Antibody Fv design against a Bacteroidota carrier domain

This site asks a binder to cover a hydrophobic helical surface bordered by acidic side chains, while also meeting a loop that mixes exposed backbone with nonpolar groups. The target is a carrier domain-containing protein from a Bacteroidota bacterium. All structures and outcomes here come from a computational model, so they are plausible but unverified predictions.

Target sequence: MDKREIREFVVGLLKEKLLLFDISGDELNDKFDLVKSGLLDSMAFIDLIAETEEKYEIEIDFEKLADSPGFSTMGGLISFIINA

Starting Fv: VH: EVQLVESGGGLVQPGGSLRLSCSASGFALSEAAMHWVRQVPGKGLVWISFTFRQGNKKAYADSVRGRFIISRDNAKNTLYLEMNNLRGEDTAVYYCARQQSPGPDWGQGTLVTVSS VL: DIQLTQSPDSLAVSLGERATINCKSSQSLFAELKNKNSLNWYQQRPGQPPRLLIHWASTRASGVPDRFSGSGFGTDFTLTITSLQAEDVAIYYCQQSLLVRLTFGQGTKLEIK

This is the structural model for those sequences.
Amino acid sequence: MDKREIREFVVGLLKEKLLLFDISGDELNDKFDLVKSGLLDSMAFIDLIAETEEKYEIEIDFEKLADSPGFSTMGGLISFIINA
Amino acid sequence: EVQLVESGGGLVQPGGSLRLSCSASGFALSEAAMHWVRQVPGKGLVWISFTFRQGNKKAYADSVRGRFIISRDNAKNTLYLEMNNLRGEDTAVYYCARQQSPGPDWGQGTLVTVSS
Amino acid sequence: DIQLTQSPDSLAVSLGERATINCKSSQSLFAELKNKNSLNWYQQRPGQPPRLLIHWASTRASGVPDRFSGSGFGTDFTLTITSLQAEDVAIYYCQQSLLVRLTFGQGTKLEIK
């Protein structure tokens, strides 16, 4: 899996919310926290995980993800998708 | 009208097992994220477990991990908590709660007493 | 993990007077994009499940009397009850709504003096 392709897919899923807050996809760097910023609530974040699992036909260990530093950052999410 | 009704509480010996049920009405369990929260008599509310809509995404508090199992049967609109290797510190009222904005919907609670 | 610490653990207040309960979070609960703090307050009367009083730190839930108010920012939050009534005898909890876990403060017991 290609990190750029994964990032583009995730940004695509967030497009409506990014437009709502006037944020470009380029601002979602690896340190951007999707939950703590307020972009997504925790349930919407879990929905995002489920959509990425379906897209890439993988299973992300949610408890392992939730125990990881920066788990709700763009970089953290992408790392879990790549290493699944 | 949303209702959550817990059942299956009771007196159990240390080391024993018990299964709690939470019967949901007024909404489809398949569309909801659900929690178990407990309250030791005279003490505060402590979150213990969570399951997402599909049931395959679960989380547990450290105090119950490996001993408690959250599960759901969406066809029966029922949430479960299987409790194993029970100890005295597990004595509490157990609430199920539906994740909801602005705050969760709560059941009435069911008492579990772990005593010799 | 987010930790919530309430103060005081208990207080006794005369009918008609003001009660003030504080909650401190180990991490900021401010969601910058929403310009809101992800903190709730609950009331639990004896023998009853918790009832939502305040969400987003300062917004009263439906059916909650205006004598209940919430305030605060970031890590420091306050619940204020004015004109205290007998039915306000309860335990009050703060709860963070930023993360998926339902993290609660230890609770504050309010009694009539």

Numbering runs sequentially along each chain, without an antibody numbering scheme. Binder residues carry VH or VL, and residues without a prefix belong to the target. Initially, CDR-H2 lies against the helical residues M43, I46 and F62, with CDR-L3 alongside, while CDR-L1 meets the K36 to L39 loop. Each mutant is made from, and compared with, the working design: the best so far, beginning with the starting Fv.

1. Here is the call for VL L33→V/VL K34→G: predicted binding is down. In CDR-L1, valine keeps the leucine's contacts with F21, I23 and S37 to L39, including the backbone hydrogen bond to S37. Glycine loses the lysine's packing and hydrogen bond at G38 and only grazes F21. A smaller, more flexible loop may fit less snugly, which a new hydrogen bond from VH K57 to the I60 backbone does not offset.

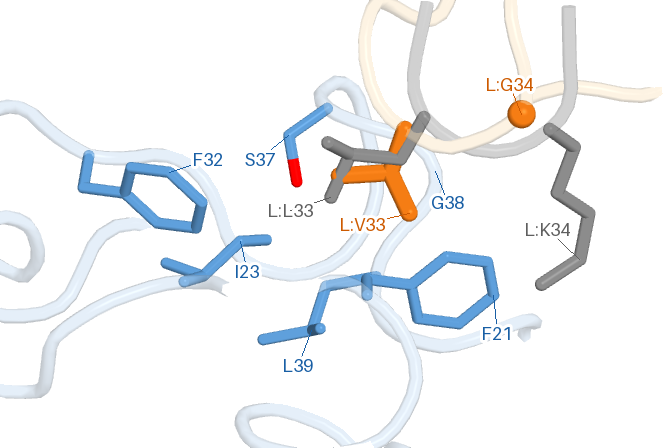
VL L33→V/VL K34→G near F21, I23, S37 and G38, with old side chains in gray, new ones in orange and target residues in blue. In every panel, a dashed line is a polar contact in that particular model; a bond that most other predictions lack is treated as absent in the text.

2. Predicted affinity after VH R53→Y/VL A31→S stands far below that of the working design. VH R53, in CDR-H2, forms a salt bridge with D47 that neutral tyrosine cannot reproduce, while VL A31, in CDR-L1, only brushes K36 to G38. The model cannot place this mutant reliably, so the missing charge is a suspected cause only.

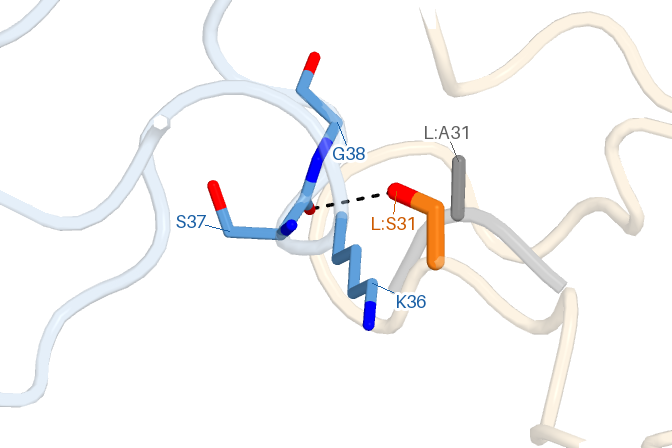
VL A31→S beside K36, S37 and G38.

3. Consider VL E32→S/VL L33→H. The pair is predicted to hurt binding badly. Both original residues hydrogen-bond to S37 backbone to backbone, and the leucine also rests against F21, I23 and L39. The more polar histidine may suit those neighbors poorly, but no dependable complex emerges to show what changes.

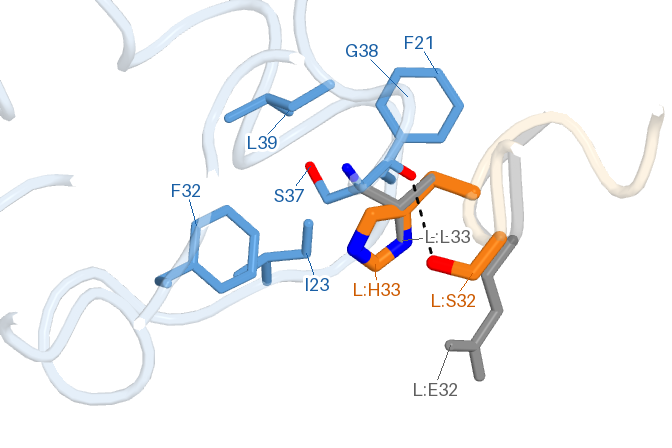
VL E32→S/VL L33→H near F21, I23, S37 and L39.

4. For VH F50→Y/VL E32→I, the computed call is that binding is sharply down. VH F50, in CDR-H2, sits against M43, I46 and F62, where an added hydroxyl may be hard to accommodate. Isoleucine could in principle keep the backbone bond to S37, though branching may alter the loop. The mutant's placement is too uncertain to test either idea.

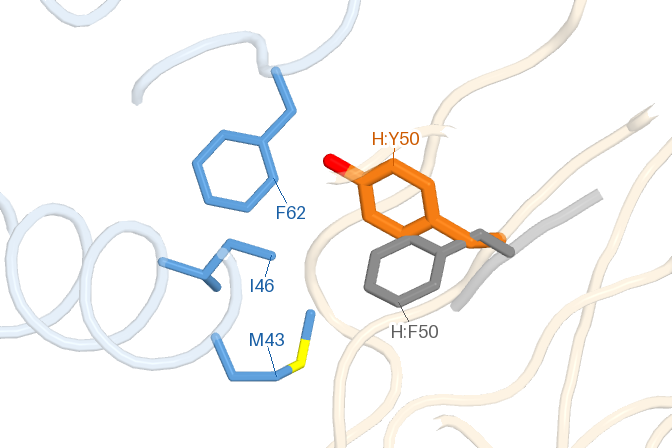
VH F50→Y among M43, I46 and F62.

5. Modelled affinity after VH F52→Y/VL A31→L stands above that of the working design. In CDR-H2, tyrosine keeps I46, trades M43 for A50, and hydrogen-bonds to D47 where phenylalanine only packed. Leucine turns the alanine's glancing contact into packing against K36 and G38, although VL K34 loses its hydrogen bond to G38. Either edit could supply the gain, and both enter the working design.

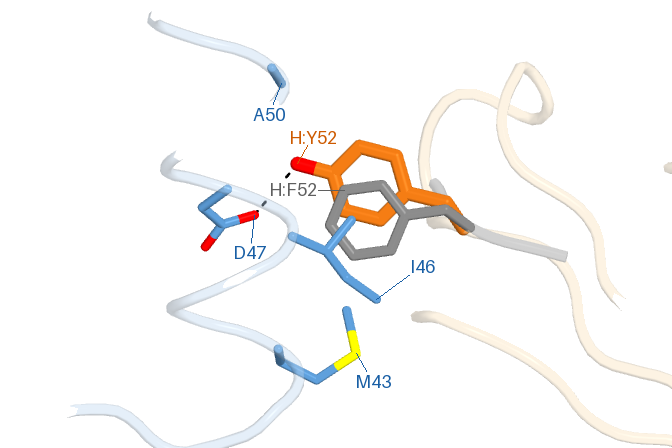
VH F52→Y near M43, I46, D47 and A50.

6. Take VH F50→Y/VL L99→D. The pair is expected to hurt binding. Tyrosine retains I46 but loses the phenylalanine's contacts with M43 and F62, consistent with a poor fit for the hydroxyl. In CDR-L3, aspartate merely skims S42, as leucine did, though its charge may also be unwelcome near an acidic target.

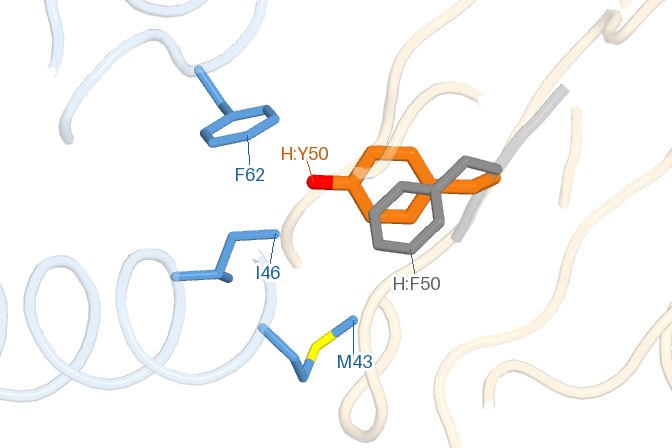
VH F50→Y with M43, I46 and F62.

7. The call for VH F50→Y/VL L31→D is that predicted binding is far down. The edits put a hydroxyl by M43, I46 and F62 and replace the leucine lying against K36 and G38 with a short, charged side chain. No trustworthy arrangement results, so the new contacts are unknown. Tyrosine at VH 50 has now fared poorly with several partner edits, which casts suspicion on it without isolating it.

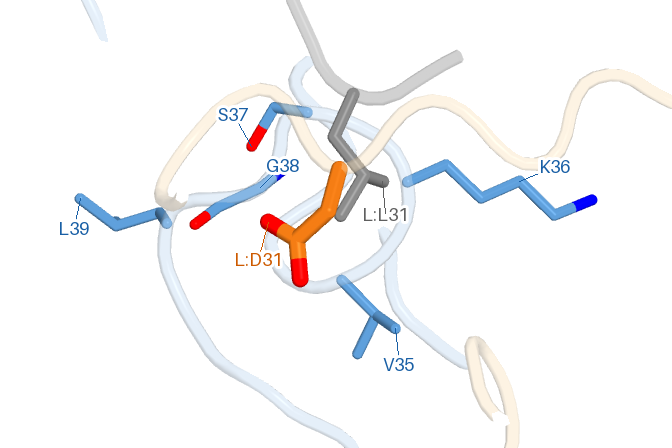
VL L31→D, laid onto the working design's pose, beside V35 to L39.

8. Predicted affinity after VH F50→Q/VL L33→Y stands below that of the working design. Glutamine makes no lasting contact where phenylalanine met M43, I46 and F62. Tyrosine keeps the leucine's contacts and adds F32. Elsewhere, VH Y52 reaches F62 but cedes its D47 hydrogen bond to VH Q54, VL L99 meets F71, VH Q99 leaves M43 and VL V100 leaves I46. Weaker coverage of the helical patch is the likely cost.

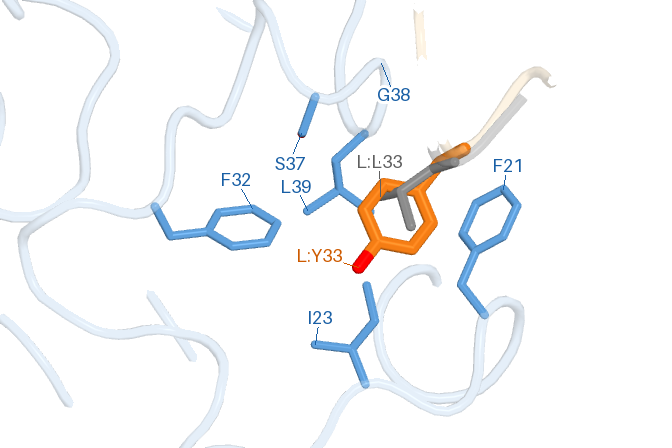
VL L33→Y near F21, I23, F32 and L39.

9. Consider VL V100→F. It is predicted to help binding. In the working design this CDR-L3 valine reaches only I46, whereas phenylalanine also spans F62 and A66. VH A33 loses contact with M43 and VH Y60 loses its backbone hydrogen bond to E63, but the larger ring probably compensates by covering more nonpolar surface. This edit stands alone, so the gain is its own, and it joins the working design.

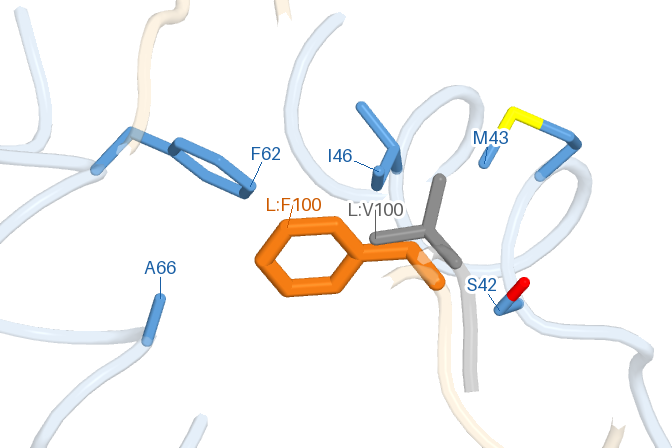
VL V100→F near I46, F62 and A66.

10. Here is the call for VH R53→N/VL L33→R: computed binding is down. Asparagine gives up the D47 salt bridge and finds no stable partner. The new arginine forms a salt bridge with E27 and keeps most of the leucine's contacts, but drops L39. VH Y52 gains packing with D47, while VL L98 leaves V35. The new ion pair apparently does not repay these losses.

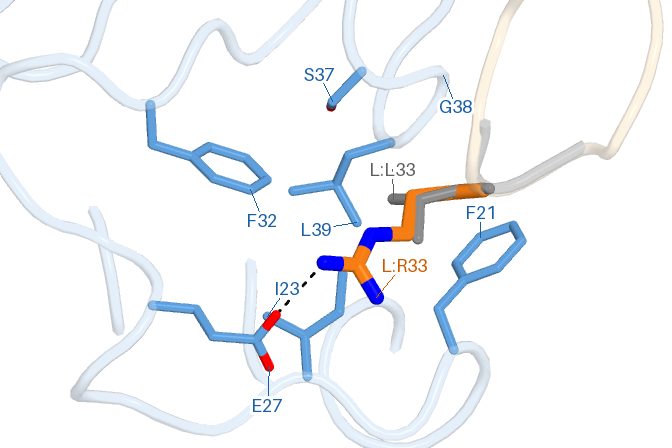
VL L33→R near F21, I23, E27 and L39.

11. Modelled affinity after VH Q99→N/VL K34→Q stands about level with that of the working design. In CDR-H3, the shorter asparagine all but loses the glutamine's contact with M43, which VH A33 now meets. VL Q34 lies against G38 as lysine did and adds a hydrogen bond to its backbone. These small changes may cancel, and neither edit is kept.

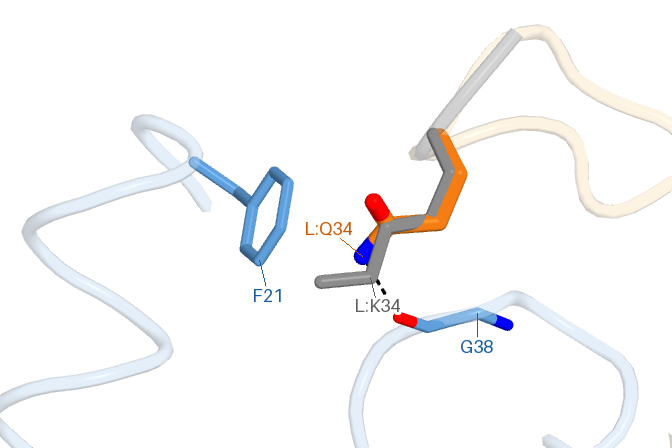
VL K34→Q beside F21 and G38.

12. Take VH R53→K/VL K34→Q. The pair is predicted to leave binding essentially unchanged. Lysine preserves the arginine's salt bridge with D47, and glutamine again adds a hydrogen bond to G38. VH Y52 gains contacts with M43 and D47, while VL F100 leaves I46. Either positive side chain seems to serve at VH 53, and the working design stays as it is.

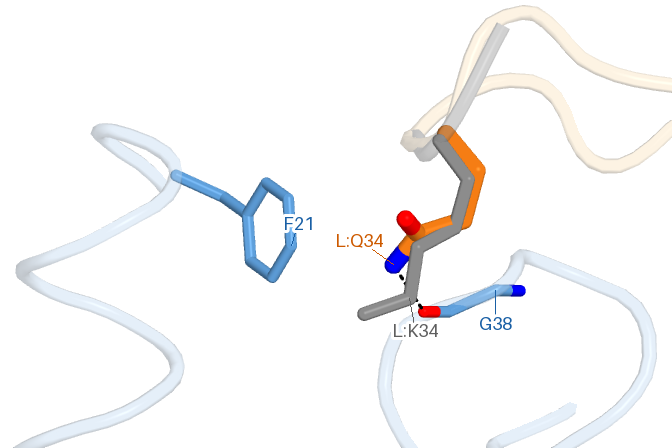
VL K34→Q with F21 and G38.

13. For VH A59→R/VL E32→T, the call is that predicted binding is down. In CDR-H2, alanine scarcely reaches F62, whereas arginine lies along F62 and A66 and pairs with D67. However, VL R101 loses its own salt bridge to D67, so the acid may simply change partners. Threonine keeps the backbone bond to S37. VL L98 leaves K36, while packing grows at S42, M43 and F71, so the contacts do not fully explain the decline.

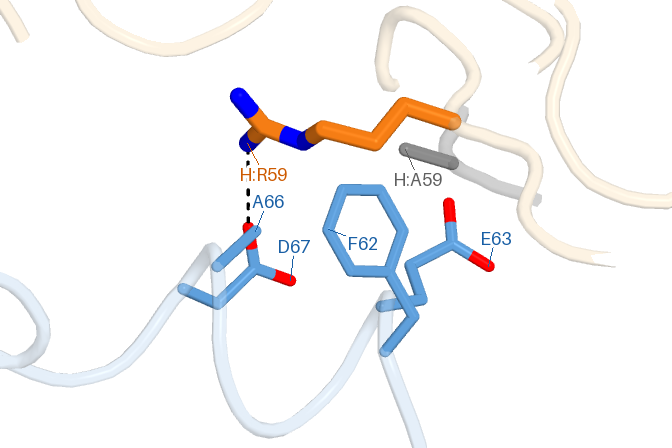
VH A59→R near F62, E63, A66 and D67.

14. Predicted affinity after VH Y52→F/VL S97→T stands above that of the working design. Restoring phenylalanine exchanges the D47 hydrogen bond for packing against M43 and D47, with I46 retained, although VL F100 loses I46. Neither serine nor threonine at VL 97, in CDR-L3, holds a target contact, so any effect there is probably indirect. Both edits are kept. The result suggests that the tyrosine's hydrogen bond is dispensable and that VL L31 may have mattered more in mutant 5.

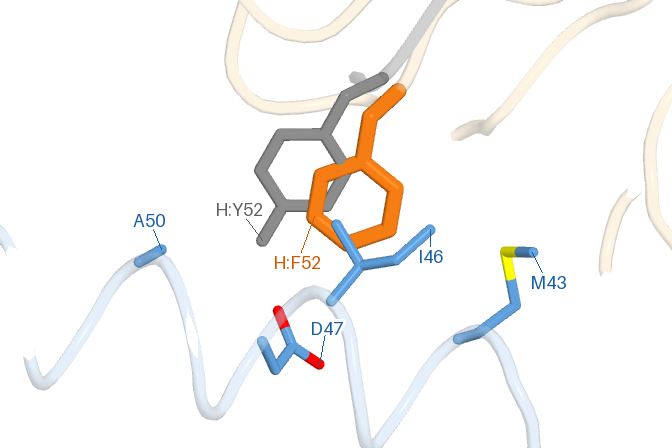
VH Y52→F near M43, I46, D47 and A50.

15. Consider VH F50→L/VL E32→D. The pair is expected to hurt binding. Leucine is nonpolar, yet holds none of the ring's contacts with M43, I46 and F62, suggesting that shape matters too. Aspartate keeps the backbone bond to S37. VH F52 shifts from D47 toward F62, VH A33 meets M43 and VH Q54 hydrogen-bonds to D47, but VH K57 comes away from I46 and A50.

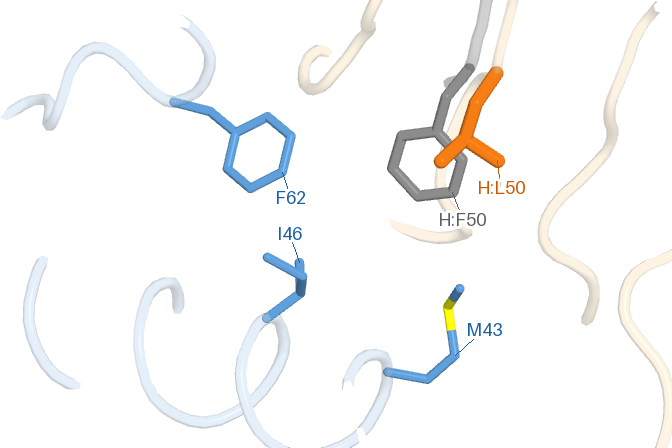
VH F50→L among M43, I46 and F62.

The best design is mutant 14, which carries VL A31→L/VL S97→T/VL V100→F and the starting VH sequence. Its predicted binding is far better than that of the starting Fv, and its interface is modelled with confidence.

Final Fv: VH: EVQLVESGGGLVQPGGSLRLSCSASGFALSEAAMHWVRQVPGKGLVWISFTFRQGNKKAYADSVRGRFIISRDNAKNTLYLEMNNLRGEDTAVYYCARQQSPGPDWGQGTLVTVSS VL: DIQLTQSPDSLAVSLGERATINCKSSQSLFLELKNKNSLNWYQQRPGQPPRLLIHWASTRASGVPDRFSGSGFGTDFTLTITSLQAEDVAIYYCQQTLLFRLTFGQGTKLEIK

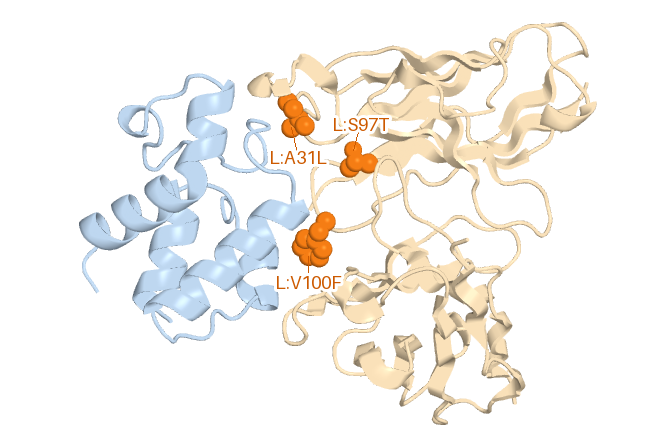
The final complex, with the target in pale blue, the binder in pale orange and side chains that differ from the start as orange spheres.

The predictions favor aromatic coverage of the helical patch: VH F50 against M43, I46 and F62, VH F52 against M43, I46 and D47, and VL F100 against F62 and A66. Only VL F100 is supported by an edit made alone, and VH 52 also accepts tyrosine. At the acidic rim they favor positive side chains: arginine or lysine at VH 53 for D47, VH K57 for E53, VH R65 for E63 and D67, and VL R101 for D67. At the loop they favor leucines at VL 31 and VL 33, with the backbones of VL 32 and VL 33 bonded to S37. VL 34 accepts lysine or glutamine.

The predictions argue against replacing VH F50 with tyrosine, glutamine or leucine, removing the charge at VH 53, or changing VL E32 or VL L33, although each warning rests on paired edits. They also give little reason to add a salt bridge that comes at the expense of an existing one.